The starting design is a 75-residue minibinder directed at a Rhodobacterales protein of the polyketide cyclase/dehydrase and lipid transport family, possibly just one domain of that protein.

Target sequence: MKFSTREDIAAPVAEVFAAVSDFESFERAALRRGAEVSRTDRLGAPGPGMAWDCAFTFRGKGRRLSAELQQYDAPESMIVLWSSSGLVGTLALDLVQLSPRQTRMMLQLELKPRTIPARLFVQSLRLAKASLTKRFKRGVRRFARDLDGRLSDARHRV

Starting binder: QRHYNPWRPVFATISYYEEALYRMAEIGREAKRKGKSAEELQREFEEFIREFAKLIDEDDEEEEEEEEEEEEEEQ

This is the structural model for those sequences.
Amino acid sequence: MKFSTREDIAAPVAEVFAAVSDFESFERAALRRGAEVSRTDRLGAPGPGMAWDCAFTFRGKGRRLSAELQQYDAPESMIVLWSSSGLVGTLALDLVQLSPRQTRMMLQLELKPRTIPARLFVQSLRLAKASLTKRFKRGVRRFARDLDGRLSDARHRV
Amino acid sequence: QRHYNPWRPVFATISYYEEALYRMAEIGREAKRKGKSAEELQREFEEFIREFAKLIDEDDEEEEEEEEEEEEEEQ
């Protein structure tokens, strides 16, 4: 199952990429929400092979997720491989410079079950795709709007 | 400062999908144990998924409110 979205941000591509690749900030935010996040690599800088193990609570149940940076082409793109106990997948982020002060951010999330579910199982899951898509797009849009405001304010003061 | 994480909607999407898979697998095992018909199982899957979709929409609204509260506290 695939989810994709697109958001335009009024900022240079390098600034947008720096914000979406601020992994240390994301680790701290997860810790504040009660998750455990640890690095599983020894890299001194972001790049392919950078990796995380996450443990968190979702709807009263413990979940685990692992992620590894497969591609890191600053300031235009990155690809993350991720896995959980029931799923594997990818997250692709691509930035396109529309103008010196405007960037298009594109996200694609792909999920694959580790086992092949029955046909009826798959058909039933499609009924939930609209709600999952709506949630995914709204979450990314909120991030994009917040980033747009933050980068606009900083640029005005400089 | 706002430090929103673009990966949060990714984690949520993965987590909901995985929960749906586990819950439907449980429904299927229960149906087999009780000798339910294929038509009865199909109805149970569709009923579960409709309620689960509503849950996703309700959680989306609740999570949005929590994030707004955190932003206000940080300001």

The binder has a short opening loop and two helices. The loop lies near target Phe26, Phe143 and Asp146. The first helix runs along a largely hydrophobic surface formed by the target's strands and helices. The second meets target Leu120 to Leu132, then turns acidic side chains toward target Arg135, Arg138 and Arg142.

All structures and outcomes here are computed, and none has been measured. Each trial mutates the best binder so far, called the parent sequence.

## Trial 1

Problem: Binder Pro6, in the opening loop, touches target Val20, Phe26 and Phe143. Thr13, in the first helix, meets target Phe3 and Leu109. Would Pro6Met with Thr13Trp hurt how this binder sticks to the target?

Solution: Yes, it is predicted to hurt, and the parent sequence stays. Met6 trades target Val20 for Leu107. Trp13 reaches target Met1, Leu109, Leu111, Leu132 and Phe136, and hydrogen bonds to the Leu132 backbone. Binder Trp7 and Val10 change partners, so the bulky ring may displace the helix, though Met6 could also be responsible.

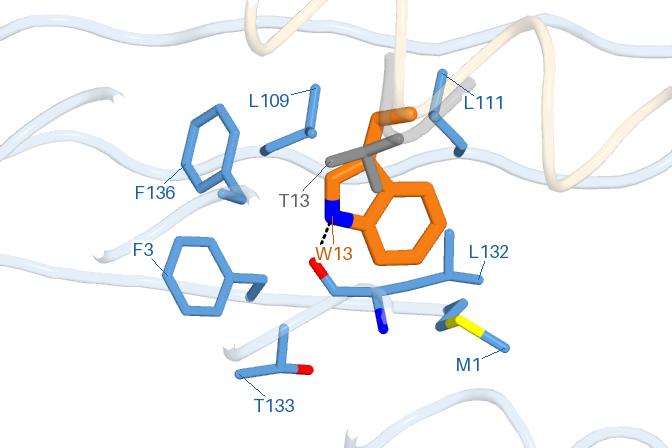
Thr13Trp near target Phe3, Leu109 and Phe136, with the old side chain gray, the new one orange and target residues blue. Throughout, dashed lines are the polar contacts of just the one model drawn; the text counts only contacts that most of the models share.

## Trial 2

Problem: Binder Ala25, in the first helix, grazes target Phe121. Glu63, in the second, forms a salt bridge with target Arg135. Suppose someone swapped in Ala25Lys and Glu63Lys. Would that be an upgrade for binding?

Solution: No, the prediction is more of a wash, and neither is kept. Lys25 rests against target Phe121, while Lys63 finds no lasting partner. The gain and loss may cancel, or both may be minor.

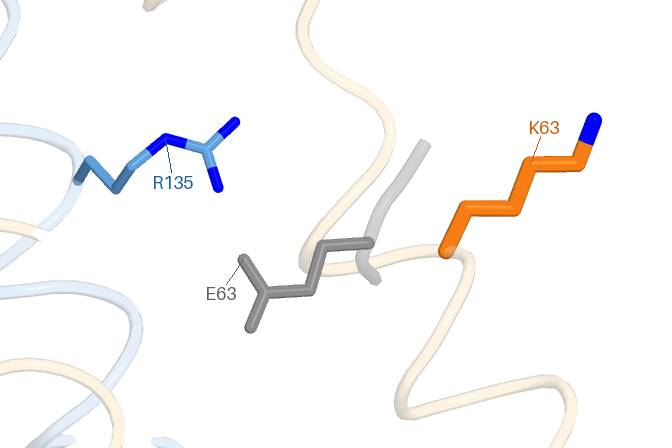
Glu63Lys with target Arg135.

## Trial 3

Problem: Binder His3, in the loop, only brushes target Ser25 and Arg150. Ser15, in the first helix, touches target Phe58. How do His3Asn and Ser15Ile affect recognition of the target?

Solution: Predicted recognition looks essentially the same, so the parent sequence stands. Asn3 makes no stable contact. Ile15 lies against target Phe56 and Phe58, and its backbone hydrogen bonds to target Arg63. Binder Glu19 switches its salt bridge from target Arg59 to Lys61, suggesting a rearrangement without net gain.

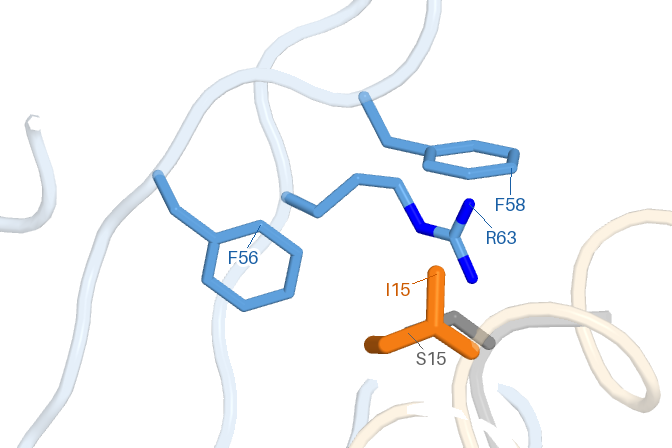
Ser15Ile beside target Phe56, Phe58 and Arg63.

## Trial 4

Problem: In the binder's first helix, Arg8 sits against the like-charged target Arg33, and Glu19 forms a salt bridge with target Arg59. I'm worried Arg8Tyr with Glu19Lys might wreck binding. Should I be?

Solution: Yes, binding is predicted to worsen greatly, and both are dropped. Tyr8 removes the charge repulsion and touches target Phe26, Ala30 and Arg33. Lys19 meets target Phe56 and Phe58, but the salt bridge is gone. A positive charge near target Arg59, Lys61 and Arg63 is the likelier culprit, although the pair cannot be separated.

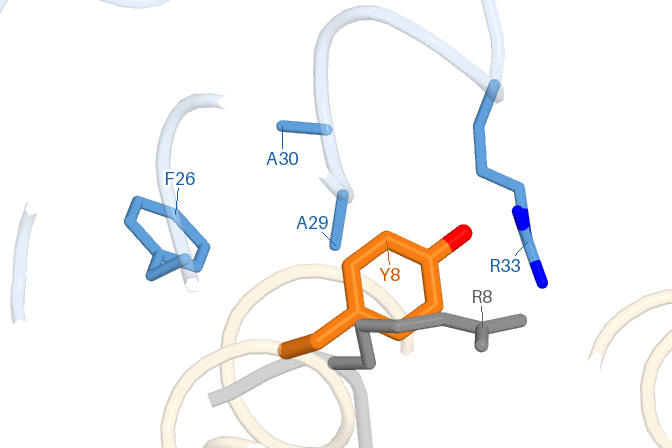
Arg8Tyr beside target Phe26, Ala29, Ala30 and Arg33.

## Trial 5

Problem: Binder Asn5, in the loop, touches target Phe26. Ala12, in the first helix, skims target Arg135. Would Asn5Thr with Ala12Lys be considered an affinity-maturing change?

Solution: No, predicted affinity stays flat, and neither is adopted. Thr5 keeps the same partner, and Lys12 only grazes target Phe58 and Arg135. The interface probably changes too little to matter.

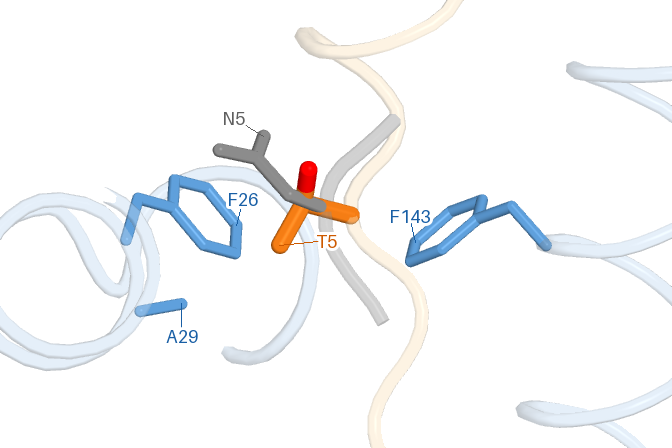
Asn5Thr near target Phe26, Ala29 and Phe143.

## Trial 6

Problem: Binder Pro6 touches target Val20, Phe26 and Phe143. Phe45, in the second helix, rests on target Leu120 and Phe121. Would Pro6Leu with Phe45Leu hurt how the binder sticks?

Solution: No, it should help, according to the prediction, and this becomes the parent sequence. Leu6 contacts target Val140 and Phe143, while Leu45 keeps both of its predecessor's partners. Binder Leu41 now reaches target Leu120, Ala53 reaches target Ala128, and the Tyr4 backbone hydrogen bonds to target Asp146. A freer loop or a more closely seated second helix could explain the gain.

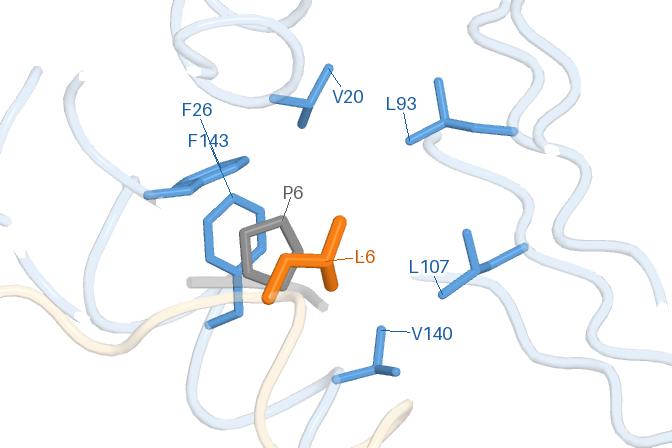
Pro6Leu among target Val20, Phe26, Leu93, Leu107, Val140 and Phe143.

## Trial 7

Problem: Binder Ser15 touches target Phe58, and Glu46, in the second helix, lies against target Leu127. Suppose someone swapped in Ser15Arg and Glu46Gln. Would that be an upgrade?

Solution: No, it is a predicted downgrade, and both are discarded. Arg15 meets target Phe56 and Phe58, but brings positive charge near target Arg63. Gln46 only brushes target Ser124 and Leu127, and binder Ala53 loses target Ala128. Either repulsion or a looser second helix may be responsible.

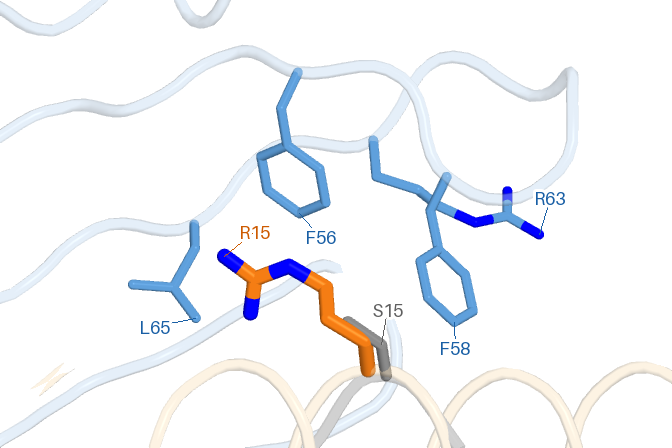
Ser15Arg beside target Phe56, Phe58, Arg63 and Leu65.

## Trial 8

Problem: Binder Glu18, in the first helix, hydrogen bonds to target Ser84, Ser85 and the Gly86 backbone, and touches Leu87. Binder Glu71, late in the second helix, grazes target Arg142. What do Glu18Asp and Glu71His do to recognition?

Solution: Recognition is predicted to be much the same, and the parent sequence remains. Asp18 loses target Ser85 but keeps the other partners, while His71 has no persistent contact. The shorter acid apparently still satisfies this polar loop.

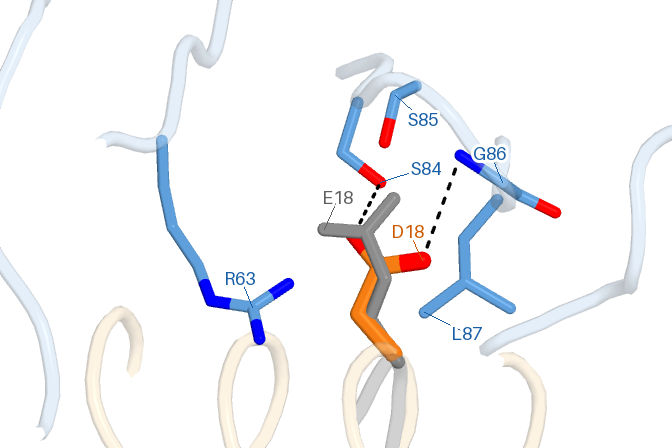
Glu18Asp with target Arg63 and the Ser84 to Leu87 segment.

## Trial 9

Problem: Binder Leu6 lies against target Val140 and Phe143, and Ser15 against target Phe58. Should I worry that Leu6Ile with Ser15Gly might wreck binding?

Solution: No, the pair seems to leave predicted binding alone, and is not kept. Ile6 retains both contacts and adds target Leu107, while Gly15 scarcely reaches target Phe58. This suggests that a similar aliphatic residue serves at position 6, and that the serine contributes little.

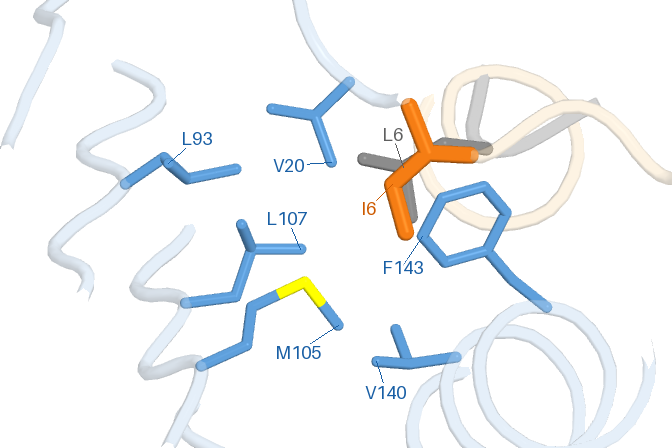
Leu6Ile near target Leu107, Val140 and Phe143.

## Trial 10

Problem: Binder Ser15 touches target Phe58, and Met24, also in the first helix, rests on target Phe121 and Leu125. Would Ser15Phe with Met24Ser count as affinity maturation?

Solution: No, computed affinity stays level, and the parent sequence holds. Phe15 spreads over target Phe56, Phe58, Arg63 and Leu65, while Ser24 all but loses the methionine's partners. Hydrophobic contact gained at one site may offset that lost at the other.

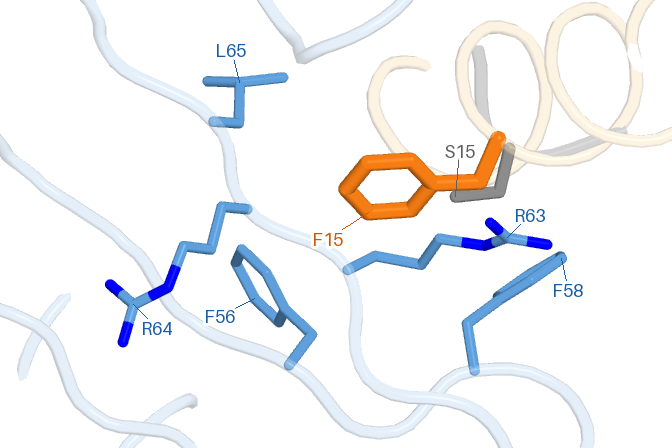
Ser15Phe beside target Phe56, Phe58, Arg63 and Leu65.

## Trial 11

Problem: In the binder's first helix, Ala25 grazes target Phe121 and Glu26 has no regular target partner. Would Ala25Glu with Glu26Gly hurt how the binder sticks?

Solution: No, it is expected to help, and both mutations enter the parent sequence. Glu25 lies against target Phe121, while Gly26 stays out of contact. Binder Leu21 shifts from target Leu125 to Phe121, and salt bridges form from binder Glu18 to target Arg63 and from binder Glu63 to target Arg138. Lys25 also reached Phe121 without a net gain, so a subtle reseating may matter more than that contact.

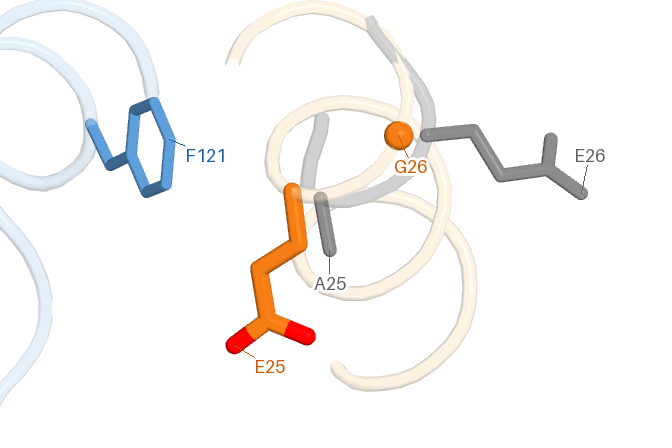
Ala25Glu and Glu26Gly with target Phe121.

## Trial 12

Problem: Binder Ser15 still touches target Phe58, and Met24 target Phe121 and Leu125. Suppose someone swapped in Ser15Phe and Met24Gln. Would binding get an upgrade?

Solution: No, the prediction is a downgrade, and neither is retained. Phe15 makes the same contacts as in trial 10. Gln24 keeps the methionine's partners and hydrogen bonds to target Ser124 and the Phe121 backbone. Binder Asn5, however, loses target Phe26 and Ala29. The contacts do not clearly explain why this pair fares worse than that of trial 10, which also had a different parent sequence.

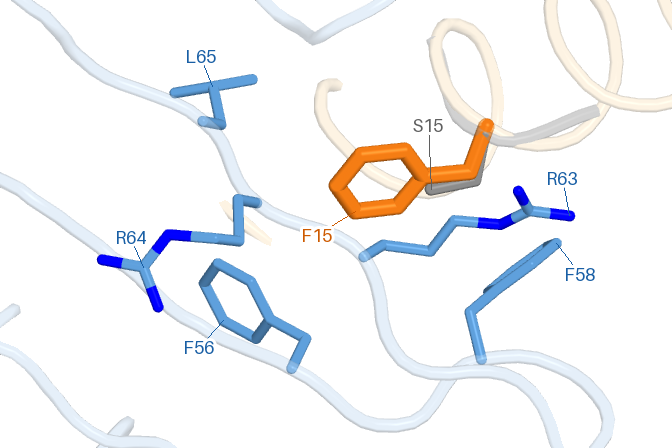
Ser15Phe with target Phe56, Phe58, Arg63, Arg64 and Leu65.

## Trial 13

Problem: Binder Tyr17, in the first helix, sits among target Met1, Leu87, Leu111 and Leu125. Glu18 hydrogen bonds to the target's Ser84 to Gly86 loop and pairs with target Arg63. How do Tyr17Arg and Glu18Leu affect recognition?

Solution: Predicted recognition suffers, so the parent sequence stays. Arg17 keeps the same neighbours but places a charge in hydrophobic surroundings. Leu18 touches target Ser84 and Leu87 without hydrogen bonds or a salt bridge, whereas Asp18 earlier kept some of that bonding. Both new side chains look chemically mismatched.

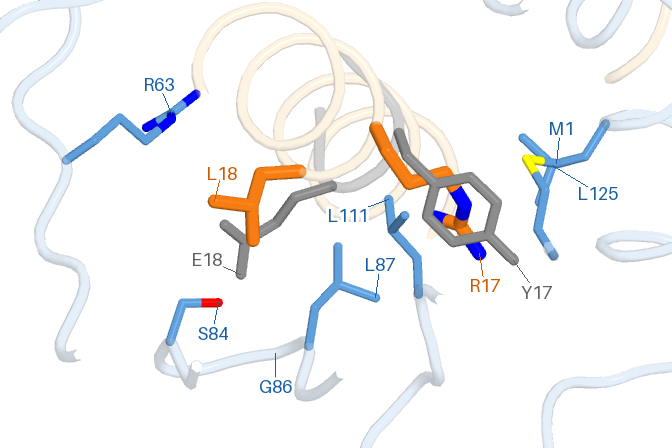
Tyr17Arg and Glu18Leu near target Met1, Arg63, Ser84, Leu87, Leu111 and Leu125.

## Trial 14

Problem: Binder Tyr4, in the loop, rests on target Gly139, Arg142, Phe143 and Asp146. Glu19 now touches target Phe58 and Lys61, and forms salt bridges with Lys61 and Arg63. I'm worried about Tyr4Phe with Glu19Asp. Should I be?

Solution: Yes, binding is predicted to weaken, and both are set aside. Phe4 keeps most contacts, but meets target Asp146 only through a backbone hydrogen bond. Asp19 retains the salt bridges yet no longer reaches target Phe58. The tyrosine's hydroxyl, the glutamate's length or both may matter.

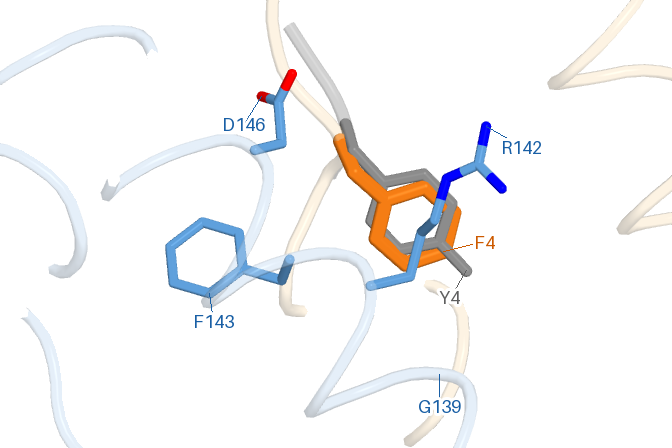
Tyr4Phe beside target Gly139, Arg142, Phe143 and Asp146.

## Trial 15

Problem: Binder Val10, in the first helix, nestles against target Leu91 and Leu109. Glu64, in the second, touches target Arg138. Would Val10Arg with Glu64Ala be an affinity-maturing change?

Solution: No, it sharply erodes predicted affinity and is not carried forward. Arg10 contacts target Leu91 and Phe136, while Ala64 still touches target Arg138. Binder Asn5 and Leu6 also lose contacts with target Phe26. Burying a long, charged side chain among hydrophobic residues is the probable cause, though losing an acid may contribute.

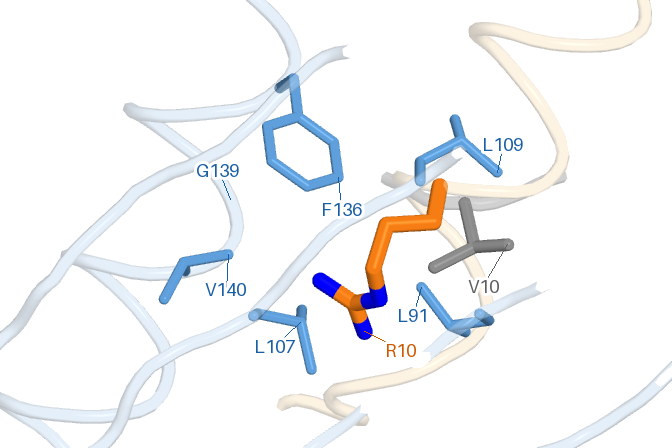
Val10Arg among target Leu91, Leu107, Leu109, Phe136 and Val140.

## Trial 16

Problem: Binder Leu6 now touches target Phe26 and Phe143, and Glu25 touches target Phe121. Would Leu6Phe with Glu25Ala hurt how the binder sticks?

Solution: Yes, it is predicted to hurt, and the parent sequence is unchanged. Phe6 meets target Val20, Leu107 and Phe143, while binder Asn5 comes away from target Phe26. Ala25 again only skims target Phe121. The ring may displace the loop, or reversing half of trial 11 may give back its benefit.

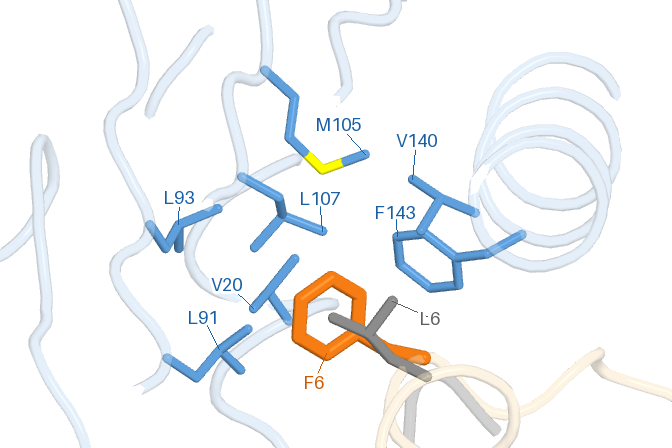
Leu6Phe near target Val20, Leu107, Val140 and Phe143.

## Trial 17

Problem: In the binder's second helix, Arg50 makes no lasting target contact, while Asp60 forms salt bridges with target Arg135 and Arg138. Suppose someone swapped in Arg50Gln and Asp60Glu. Is that an upgrade?

Solution: No, it is modelled as a downgrade, and neither is kept. Gln50 stays out of contact, and Glu60 loses both arginines despite carrying the same charge. Binder Glu63 and Glu64 also lose target Arg138. The acidic stretch seems to shift, suggesting that geometry matters as well as charge.

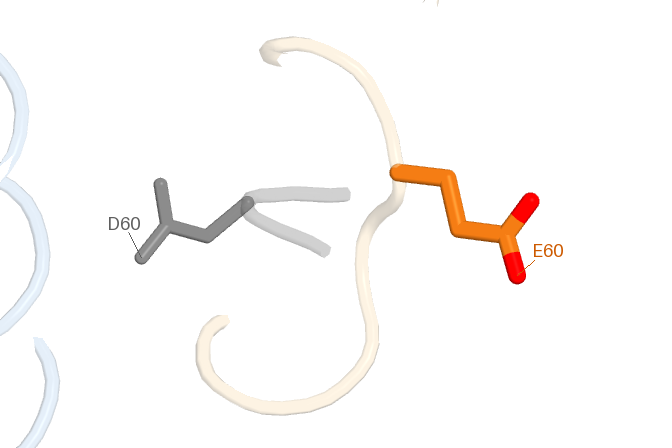
Asp60Glu with the old binder laid onto the new pose, where no target residue is close enough to draw.

## Trial 18

Problem: Binder Tyr4 rests on target Gly139, Arg142, Phe143 and Asp146. Tyr16, in the first helix, meets target Phe58, Leu132 and Arg135. What do Tyr4His and Tyr16Ile do to recognition?

Solution: Recognition suffers in the prediction, and both are dropped. His4 loses target Gly139, while Ile16 keeps the tyrosine's partners. The smaller side chains may fill their sites less well. Both replacements for Tyr4 accompany a decline, though neither is tested alone.

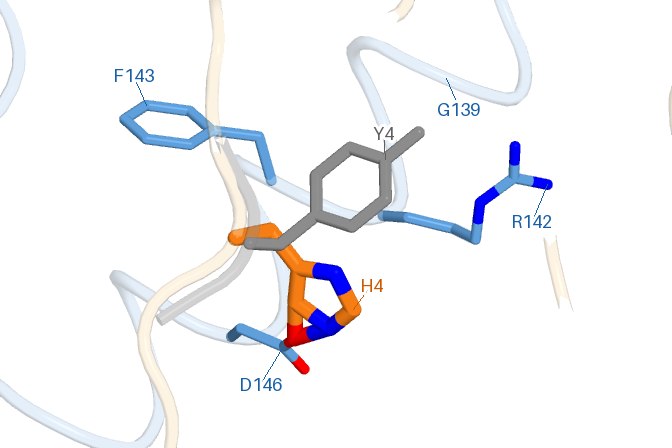
Tyr4His beside target Gly139, Arg142, Phe143 and Asp146.

## Trial 19

Problem: Binder Trp7, at the start of the first helix, touches target Phe26, Glu27 and Trp52, and Ser15 touches target Phe58. Should I worry that Trp7Leu with Ser15Ala might wreck binding?

Solution: No, predicted binding seems unaffected, and the parent sequence stays. Leu7 only brushes target Phe26 and Val37, while Ala15 meets target Phe56 and Phe58. Binder Leu6 gains target Leu107 and Val140, and Phe11 gains target Val37, which may make up for the missing ring.

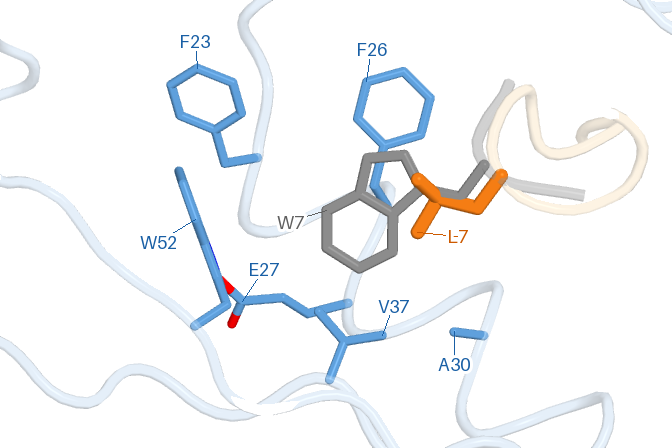
Trp7Leu near target Phe26, Glu27, Val37 and Trp52.

## What the target wants

The best design comes from trial 11 and carries Pro6Leu, Phe45Leu, Ala25Glu and Glu26Gly. It is predicted to bind far better than the start, with a confidently modelled interface.

Final binder: QRHYNLWRPVFATISYYEEALYRMEGIGREAKRKGKSAEELQRELEEFIREFAKLIDEDDEEEEEEEEEEEEEEQ

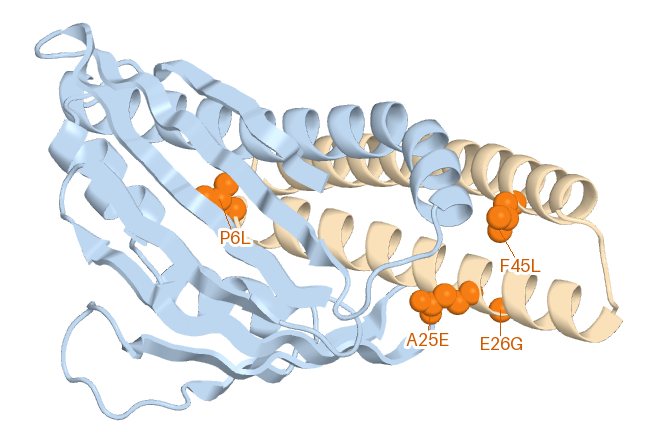
The final complex, with the target pale blue, the binder pale orange and side chains that differ from the start as orange spheres.

Because mutations come in pairs, preferences at single positions are inferences. The predictions favor an uncharged, largely hydrophobic face on the binder's first helix. Val10, Thr13, Ile14 and Tyr17 cover the target surface around Leu91, Leu109 and Leu111, with Phe11 and Tyr16 alongside. In the binder's loop they favor tyrosine at 4 and leucine or isoleucine at 6, both against target Phe143. Binder Leu45 and Met24 suit the patch around target Phe121, and Glu25 with Gly26 is the preferred pair nearby.

Around this core, the predictions favor well-placed acids on the binder: glutamate or aspartate at 18 for the target's serine loop, glutamate at 19 for target Lys61 and Arg63, and aspartate at 60 for target Arg135 and Arg138. Binder position 15 accepts a range of uncharged residues, and positions 3, 5, 7, 12 and 71 tolerate the replacements tried.

The predictions argue against positive charge at binder positions 10, 15, 17 and 19, larger rings at 6 and 13, and a hydrophobic residue at 18. They also caution against changing the length of the acids at 19 and 60, even when the charge is preserved.